User: The target is an SRPBCC domain-containing protein from Nocardioidaceae.

Target sequence: MAEFRTTFPVAADAATVWRVLVDLPRWSEWNTAIPTISGEAAVGSTLSMKLAMPRRPSATVKATLTDLEPKVLFRWHGNVAGDWFFAGTREVALDEQPDGSTRVTHVETVTGLFYPVFRLMMGGAIQEHHENFNASLRDRAESVD

Starting minibinder: SIPAILFRVLEFLQNDATPEQIADLRRRGKDVADATDISEEERIRRFTKIMLKFYEENILLAQ

The predicted pose of the binder on its target:
């Protein structure tokens, strides 16, 4: 099992960050890490996402949206060939601060026999992908106001 | 190249593989997962070999 965890501030309130995050049809306008996504923002829906990995081929993956708590938590889980092979849970948690900004925690947990092989193939591109998600979300959310 | 083959296997498993093909890969993978007293590097090497053989039998030769 591996965990990729980052926390970053956004100069916008949680309602604003949330609105950007759940507006899936508009992700292609800002999200440099997941430039294409389809599916409904509803628990139980299937999401199809193009994952952009720097200097590596992109991959399209499917996941189920498992948690959608307004202004608090957006989480999905997906696998290829079953959790035993290659599975990931990705979550974005929002924590509005006293000053009206939002602290965002972005976590991905990866399991399965294929993950160690995948990590060797991808190297630093995995972390850069997460950093790109964070930066593009922050930039979009801060530009809405 | 080995990375290209592995990506092709991932795409196949996600989009095209039958339940029987997935079950076969799982059986071979379980042997590697259950192996004791081997290093992580050896486990990776063995699983990579299983995936290359899966590609040959189910993707390349099925062409």
């Amino acid at each position: 099992m591996a965990e990729f965890r980052t926390t970053f501030p956004v100069a916008a309130d949680a309602a604003t960050v949330w609105r950007v995050l759940v507006d899936l049809p508009r992700w292609s306008e800002w999200n440099t890490a997941i430039p294409t996504i389809s599916g409904e923002a509803a628990v139980g829906s299937t999401l199809s996402m193009k994952l952009a990995m720097p200097r590596r081929p992109s991959a399209t993956v499917k996941a189920t949206l498992t948690d959608l708590e307004p202004k608090v938590l957006f989480r999905w889980h997906g696998n290829v060939a079953g959790d035993w092979f290659f599975a990931g849970t990705r979550e974005v948690a929002l924590d509005e601060q006293p000053d009206g900004s939002t602290r965002v925690t972005h976590v991905e947990t990866v399991t399965g026999l294929f993950y160690p092989v995948f990590r060797l193939m991808m190297g630093g591109a995995i972390q850069e992908h997460h950093e790109n998600f964070n930066a593009s979300l922050r930039d979009r959310a801060e530009s809405v106001d | 190249s080995i990375p290209a083959i592995l990506f092709r296997v991932l795409e196949f498993l996600q989009n095209d593989a039958t339940p029987e093909q997935i079950a076969d890969l799982r059986r071979r993978g379980k042997d590697v997962a259950d192996a004791t007293d081997i290093s992580e590097e050896e486990r990776i090497r063995r699983f990579t070999k299983i995936m290359l053989k899966f590609y040959e039998e189910n993707i390349l030769l099925a062409q």

Advisor: All structures and outcomes here come from computed predictions of the interface, not from measurements of binding.

User: In the first trial, is there any binding penalty from mutating the binder's Phe47 to Met?

Advisor: None is predicted, and no bonus either. From the binder's third helix, Phe47 rests against target Phe85, Leu113 and Phe114. Methionine keeps the first two and trades Phe114 for Val117, suggesting that a flexible hydrophobic chain can stand in for the ring. The starting design remains the incumbent, the best so far.

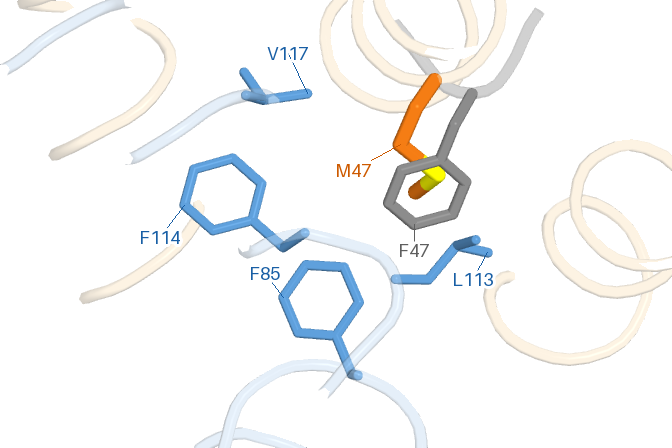
Phe47 to Met beside target Phe85, Leu113, Phe114 and Val117, with the old side chain gray, the new one orange and target residues blue. Each close-up shows one of several predicted models, with close polar atoms joined by dashes; the discussion ignores those that don't recur across predictions.

User: Assess whether the Leu10 to His variant is likely to gain or lose affinity.

Advisor: It is likely to lose a great deal. Leu10, in the first helix, sits against target Phe85 and Phe114. With histidine, the binder has no reliable predicted placement, so its contacts cannot be read. A polar ring probably fits poorly against these nonpolar neighbors. Leucine stays.

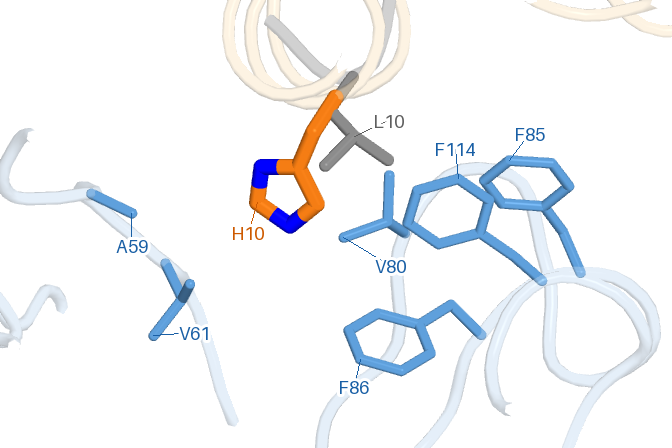
Leu10 to His, with target Val61, Val80, Phe85, Phe86 and Phe114.

User: Explain briefly how Gln14 to Tyr changes binding.

Advisor: It erodes predicted binding. Gln14, in the first helix, hydrogen-bonds to the backbone of target Thr60 and touches Val61. Tyrosine keeps Val61 and reaches Val80 but gives up the bond. The extra nonpolar contact apparently cannot replace an amide pairing with the target's strand, so glutamine is kept.

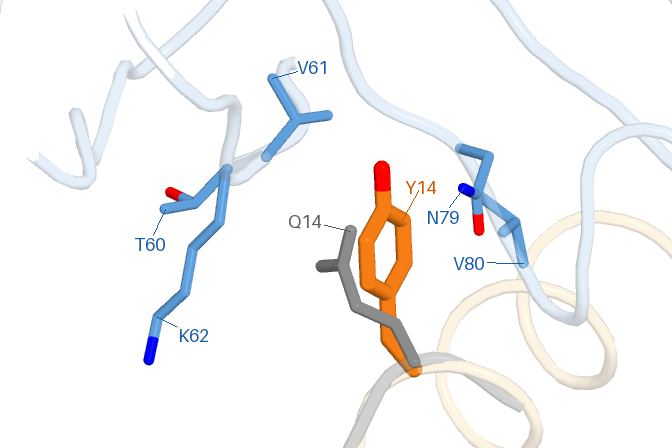
Gln14 to Tyr, with target Thr60, Val61, Lys62 and Val80.

User: Should Phe7 to Glu go into the affinity-maturation round?

Advisor: No; it is predicted to undermine binding severely. Phe7, in the first helix, nestles against target Pro57, Met121 and Met122. The glutamate variant yields no dependable model of the complex. Replacing the ring probably removes useful packing and puts a charge where little can compensate for its loss of surrounding water.

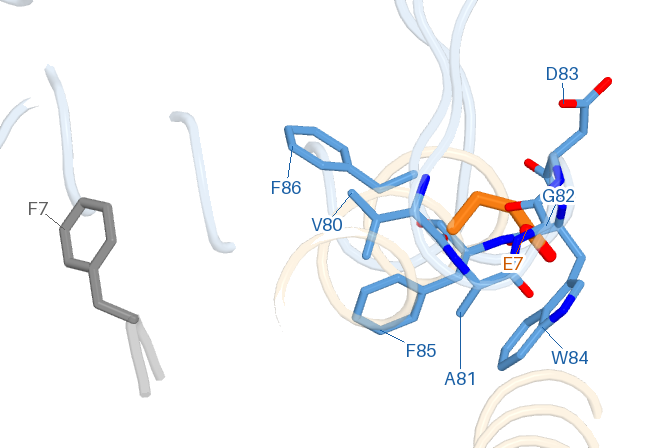
Phe7 to Glu overlaid on the incumbent's pose, with target Val80, Ala81, Trp84, Phe85 and Phe86.

User: And Arg26 to Trp: good idea or bad idea for binding?

Advisor: Predicted binding drops, so arginine stays. Arg26, in the second helix, lies against target Trp84, and tryptophan does too, so the contacts alone do not explain the loss. Arginine's positive charge can attract the face of an aromatic ring, which may be what the neutral replacement lacks.

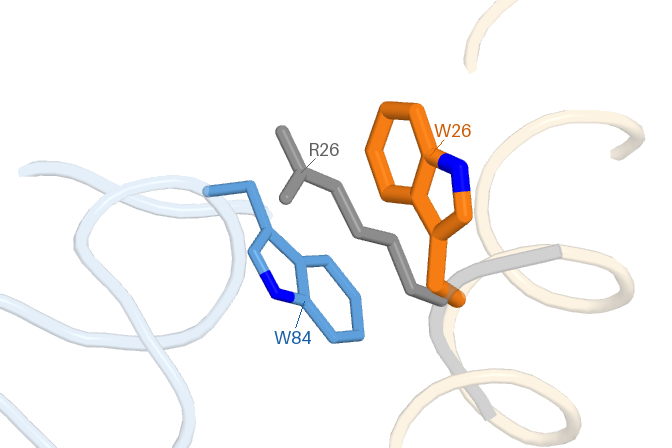
Arg26 to Trp beside target Trp84.

User: Any binding penalty from Leu25 to Met?

Advisor: Yes, a large predicted penalty. Leu25, in the second helix, touches target Trp84 and Phe85, while methionine holds only Phe85. The first helix's contacts change too: binder Leu10 exchanges target Phe85 for Phe86, Leu13 loses target Ala81, and Pro3 and Phe7 pick up target Met121 and Phe118, respectively. Leucine's branched shape may help seat the whole binder, and it is retained.

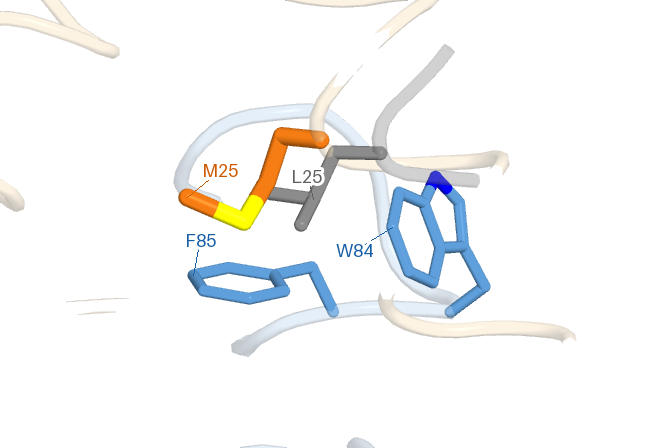
Leu25 to Met, with target Trp84 and Phe85.

User: Is the Arg26 to Tyr variant likely to gain or lose affinity?

Advisor: It is likely to lose affinity, leaving the incumbent in place. Tyrosine meets target Trp84 just as arginine does, so again no lost contact accounts for the result. Both aromatic replacements fall short, which fits a role for arginine's charge or its long, flexible reach.

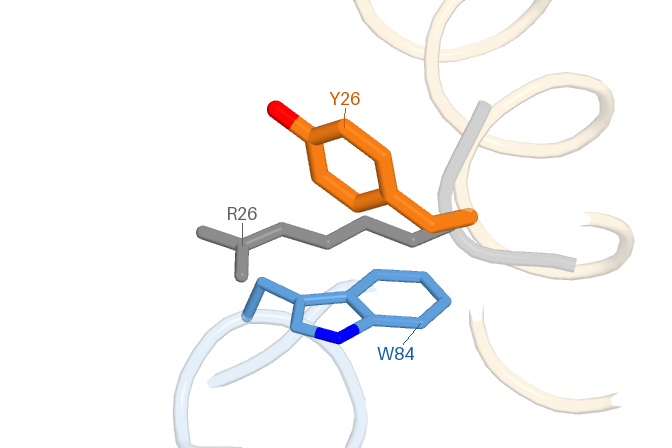
Arg26 to Tyr beside target Trp84.

User: How does Pro3 to Phe change binding?

Advisor: It leaves predicted binding about as is. Pro3, at the start of the first helix, only grazes target Met121, whereas phenylalanine makes real contact with it. Binder Leu6 and Phe7 already cover that methionine, so another hydrophobic group may add little. The mutation is not carried forward.

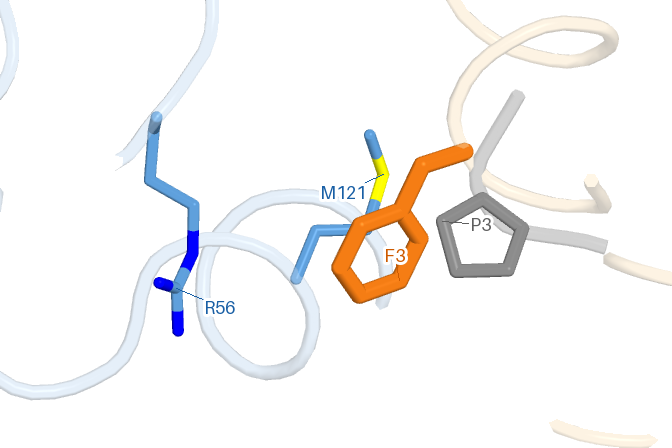
Pro3 to Phe, with target Arg56 and Met121.

User: Does Leu13 to Phe belong in the affinity-maturation round?

Advisor: No; the predictions suggest it weakens binding. Leu13, in the first helix, contacts target Ala81 and Phe85, and phenylalanine keeps only Ala81. Binder Leu10 also leaves target Phe85 for Val80 and Phe86, while binder Met51 gains target Val117. The larger ring seems to disturb the fit around the target's Phe85.

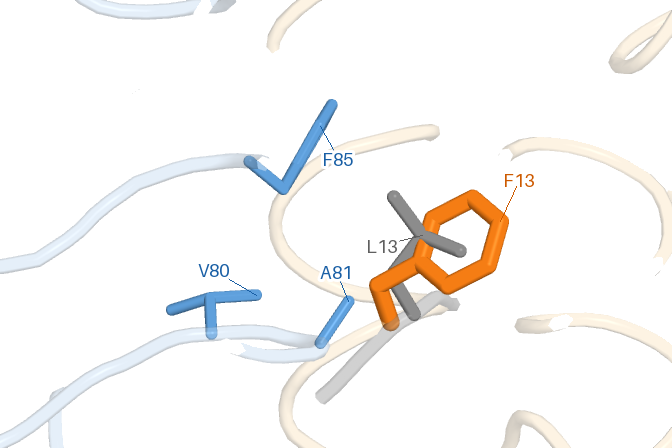
Leu13 to Phe, with target Val80, Ala81 and Phe85.

User: Ile44 to Trp: good idea or bad idea?

Advisor: Predicted binding falls sharply, so isoleucine stays. From the third helix, Ile44 fits against Pro116, Val117 and Leu120 on a target helix. Tryptophan keeps the outer two but loses Val117. Its broad, rigid ring is probably too bulky to settle among all three.

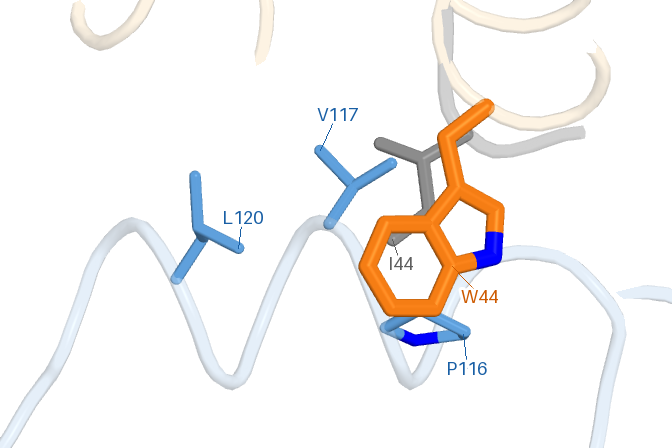
Ile44 to Trp, with target Pro116, Val117 and Leu120.

User: Any binding penalty from Phe7 to Tyr?

Advisor: None; it's a predicted bonus. Tyrosine preserves the ring's contacts with target Pro57, Met121 and Met122 and adds a hydrogen bond to the backbone of Pro57, in a target loop. Unlike glutamate, it offers a polar group without sacrificing the aromatic packing, which probably explains the gain. The Tyr7 design becomes the incumbent.

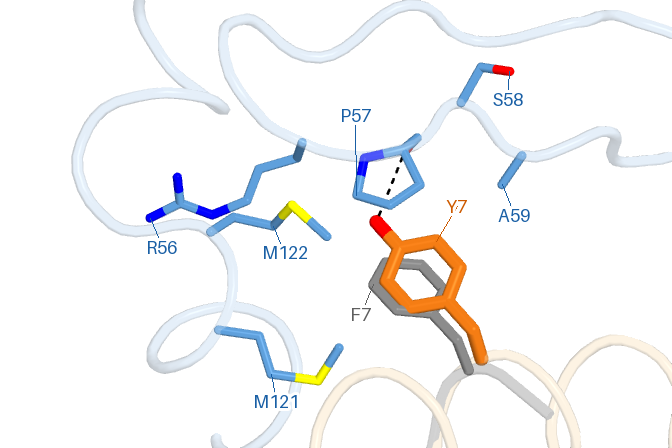
Phe7 to Tyr, with target Pro57, Ser58, Met121 and Met122.

User: Assess whether Tyr7 to Gly is likely to gain or lose affinity.

Advisor: It is likely to lose affinity. Glycine has no lasting contact with the target, so the hydrogen bond and the packing against target Pro57, Met121 and Met122 all disappear. Binder Ile44 also loses target Leu120. The ring appears to anchor this end of the interface, and glycine may loosen the helix as well. Tyrosine stays.

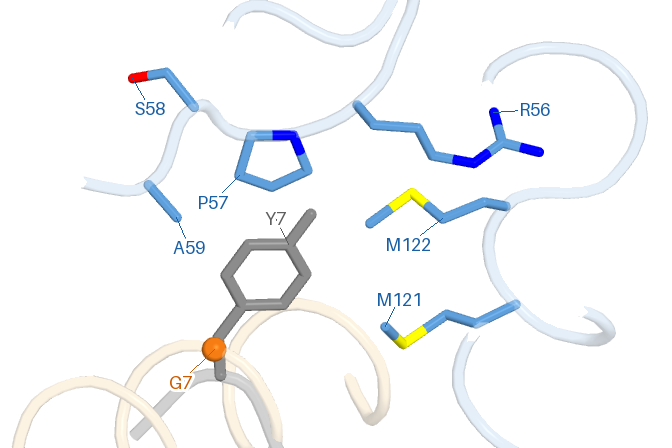
Tyr7 to Gly, with target Pro57, Ser58, Met121 and Met122.

User: Explain briefly what Arg26 to Met does to binding.

Advisor: It erodes predicted binding heavily. Methionine still touches target Trp84, but neighboring binder Leu25 no longer does. Since methionine is also long and flexible, those properties alone seem insufficient, pointing toward arginine's flat, charged tip. The incumbent keeps Arg26.

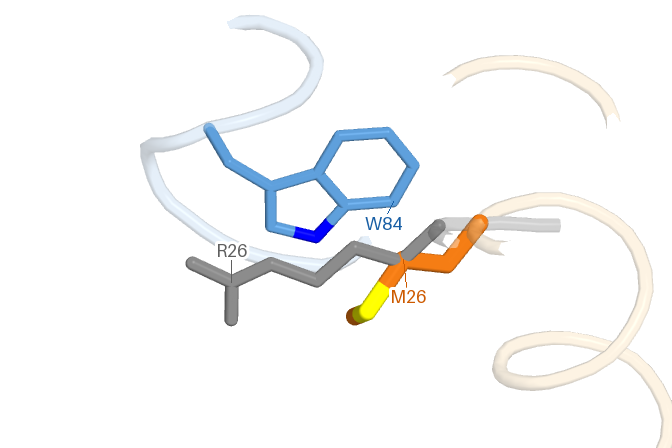
Arg26 to Met beside target Trp84.

User: Should Glu40 to Arg go into the affinity-maturation round?

Advisor: It's optional; predicted binding is essentially unaffected. Glu40, in the third helix, just brushes target Pro116, and arginine finds no consistent partner. Reversing the charge probably matters little because this position lies at the edge of the interface. The incumbent keeps glutamate.

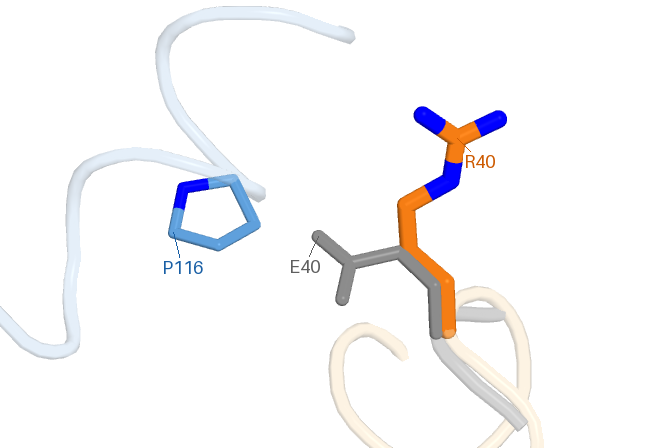
Glu40 to Arg near target Pro116.

User: How about Gly29 to Leu: good idea or bad idea?

Advisor: Predicted affinity rises. Gly29, in the second helix, hardly reaches target Leu113, while leucine presses against target Trp84 and Phe85. Binder Phe47 gains target Val117, though binder Leu25 loses target Trp84 and binder Met51 loses target Phe114. Leucine probably fills space that glycine leaves empty, and may also steady the helix. The design with Tyr7 and Leu29 is the new incumbent.

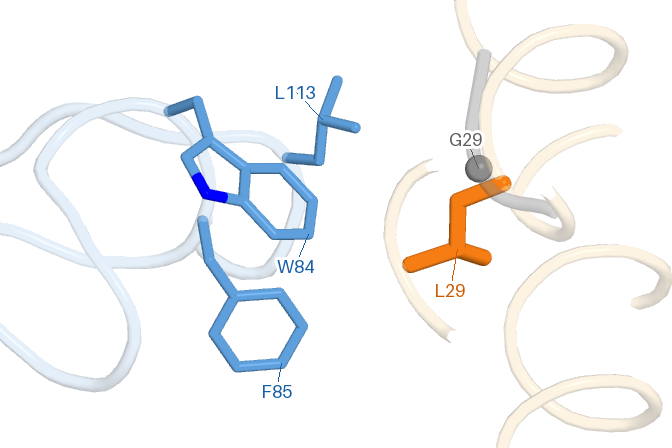
Gly29 to Leu, with target Trp84, Phe85 and Leu113.

User: Any binding penalty from Arg26 to Gln?

Advisor: Yes, a heavy one is predicted. Glutamine keeps contact with target Trp84 and adds a hydrogen bond to the backbone of target Ala81, and binder Met51 regains target Phe114. However, binder Gln14 loses its bond to target Thr60, and binder Leu25 loses target Phe85. The new bond seemingly cannot offset those losses and the missing charge, so arginine stays.

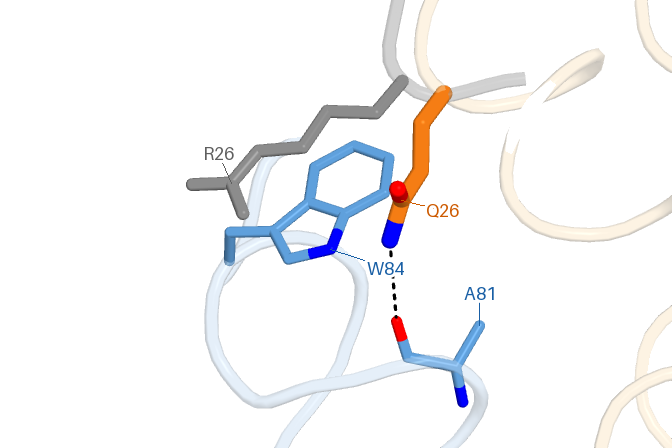
Arg26 to Gln, with target Ala81 and Trp84.

User: Is the Arg26 to Leu variant likely to gain or lose affinity?

Advisor: It is likely to lose much of its affinity. Where arginine lies against target Trp84, leucine leaves the whole binder without a trustworthy predicted position. Every replacement tried here is uncharged and fares worse, consistent with a cation–aromatic attraction, though none separates charge from shape. The incumbent stands.

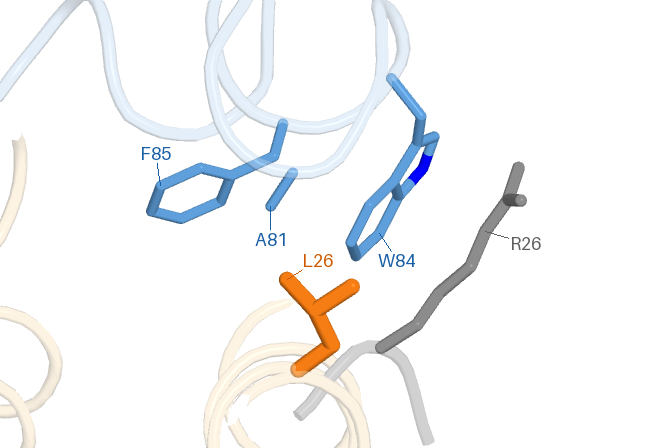
Arg26 to Leu, with target Ala81, Trp84 and Phe85.

User: Which design is best overall, and what does this target want from a binder?

Advisor: The best carries Phe7 to Tyr and Gly29 to Leu. Its interface is modelled with confidence, and its predicted binding is far better than the starting design's.

Final sequence: SIPAILYRVLEFLQNDATPEQIADLRRRLKDVADATDISEEERIRRFTKIMLKFYEENILLAQ

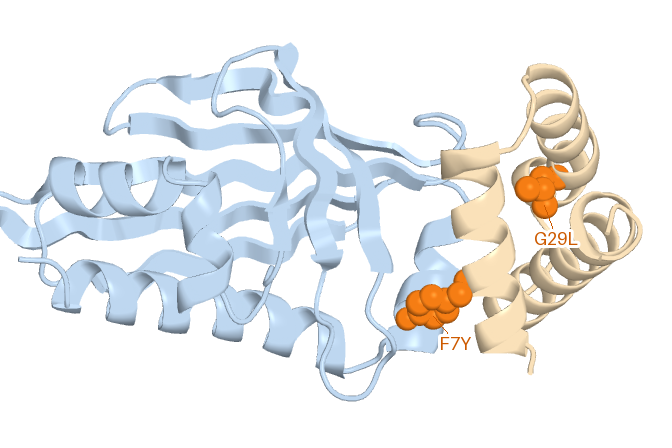
The final complex, with the target pale blue, the binder pale orange and the changed side chains, Tyr7 and Leu29, as orange spheres.

The predictions favor a closely fitted hydrophobic surface around target Phe85, which binder Leu10, Leu13, Leu25, Leu29, Phe47 and Met51 all touch. Leucine is preferred over the alternatives tried at 10, 13, 25 and 29, while 47 accepts phenylalanine or methionine. Binder position 44 favors compact isoleucine against target Pro116 and Val117.

Around that surface, they favor specific pairings. Binder Tyr7 supplies a ring for target Pro57, Met121 and Met122, plus a backbone hydrogen bond. Binder Gln14 bonds to the target backbone at Thr60 and, in the final model, Lys62. Binder Arg26 suits target Trp84. Binder positions 3 and 40 look more forgiving, although Glu40 forms a salt bridge with target Arg119 in the final model and is not retested in that design.

The changes the predictions argue against are removing the ring at 7, a polar ring at 10, bulky aromatics at 13, 14 or 44, methionine at 25, and uncharged replacements for Arg26.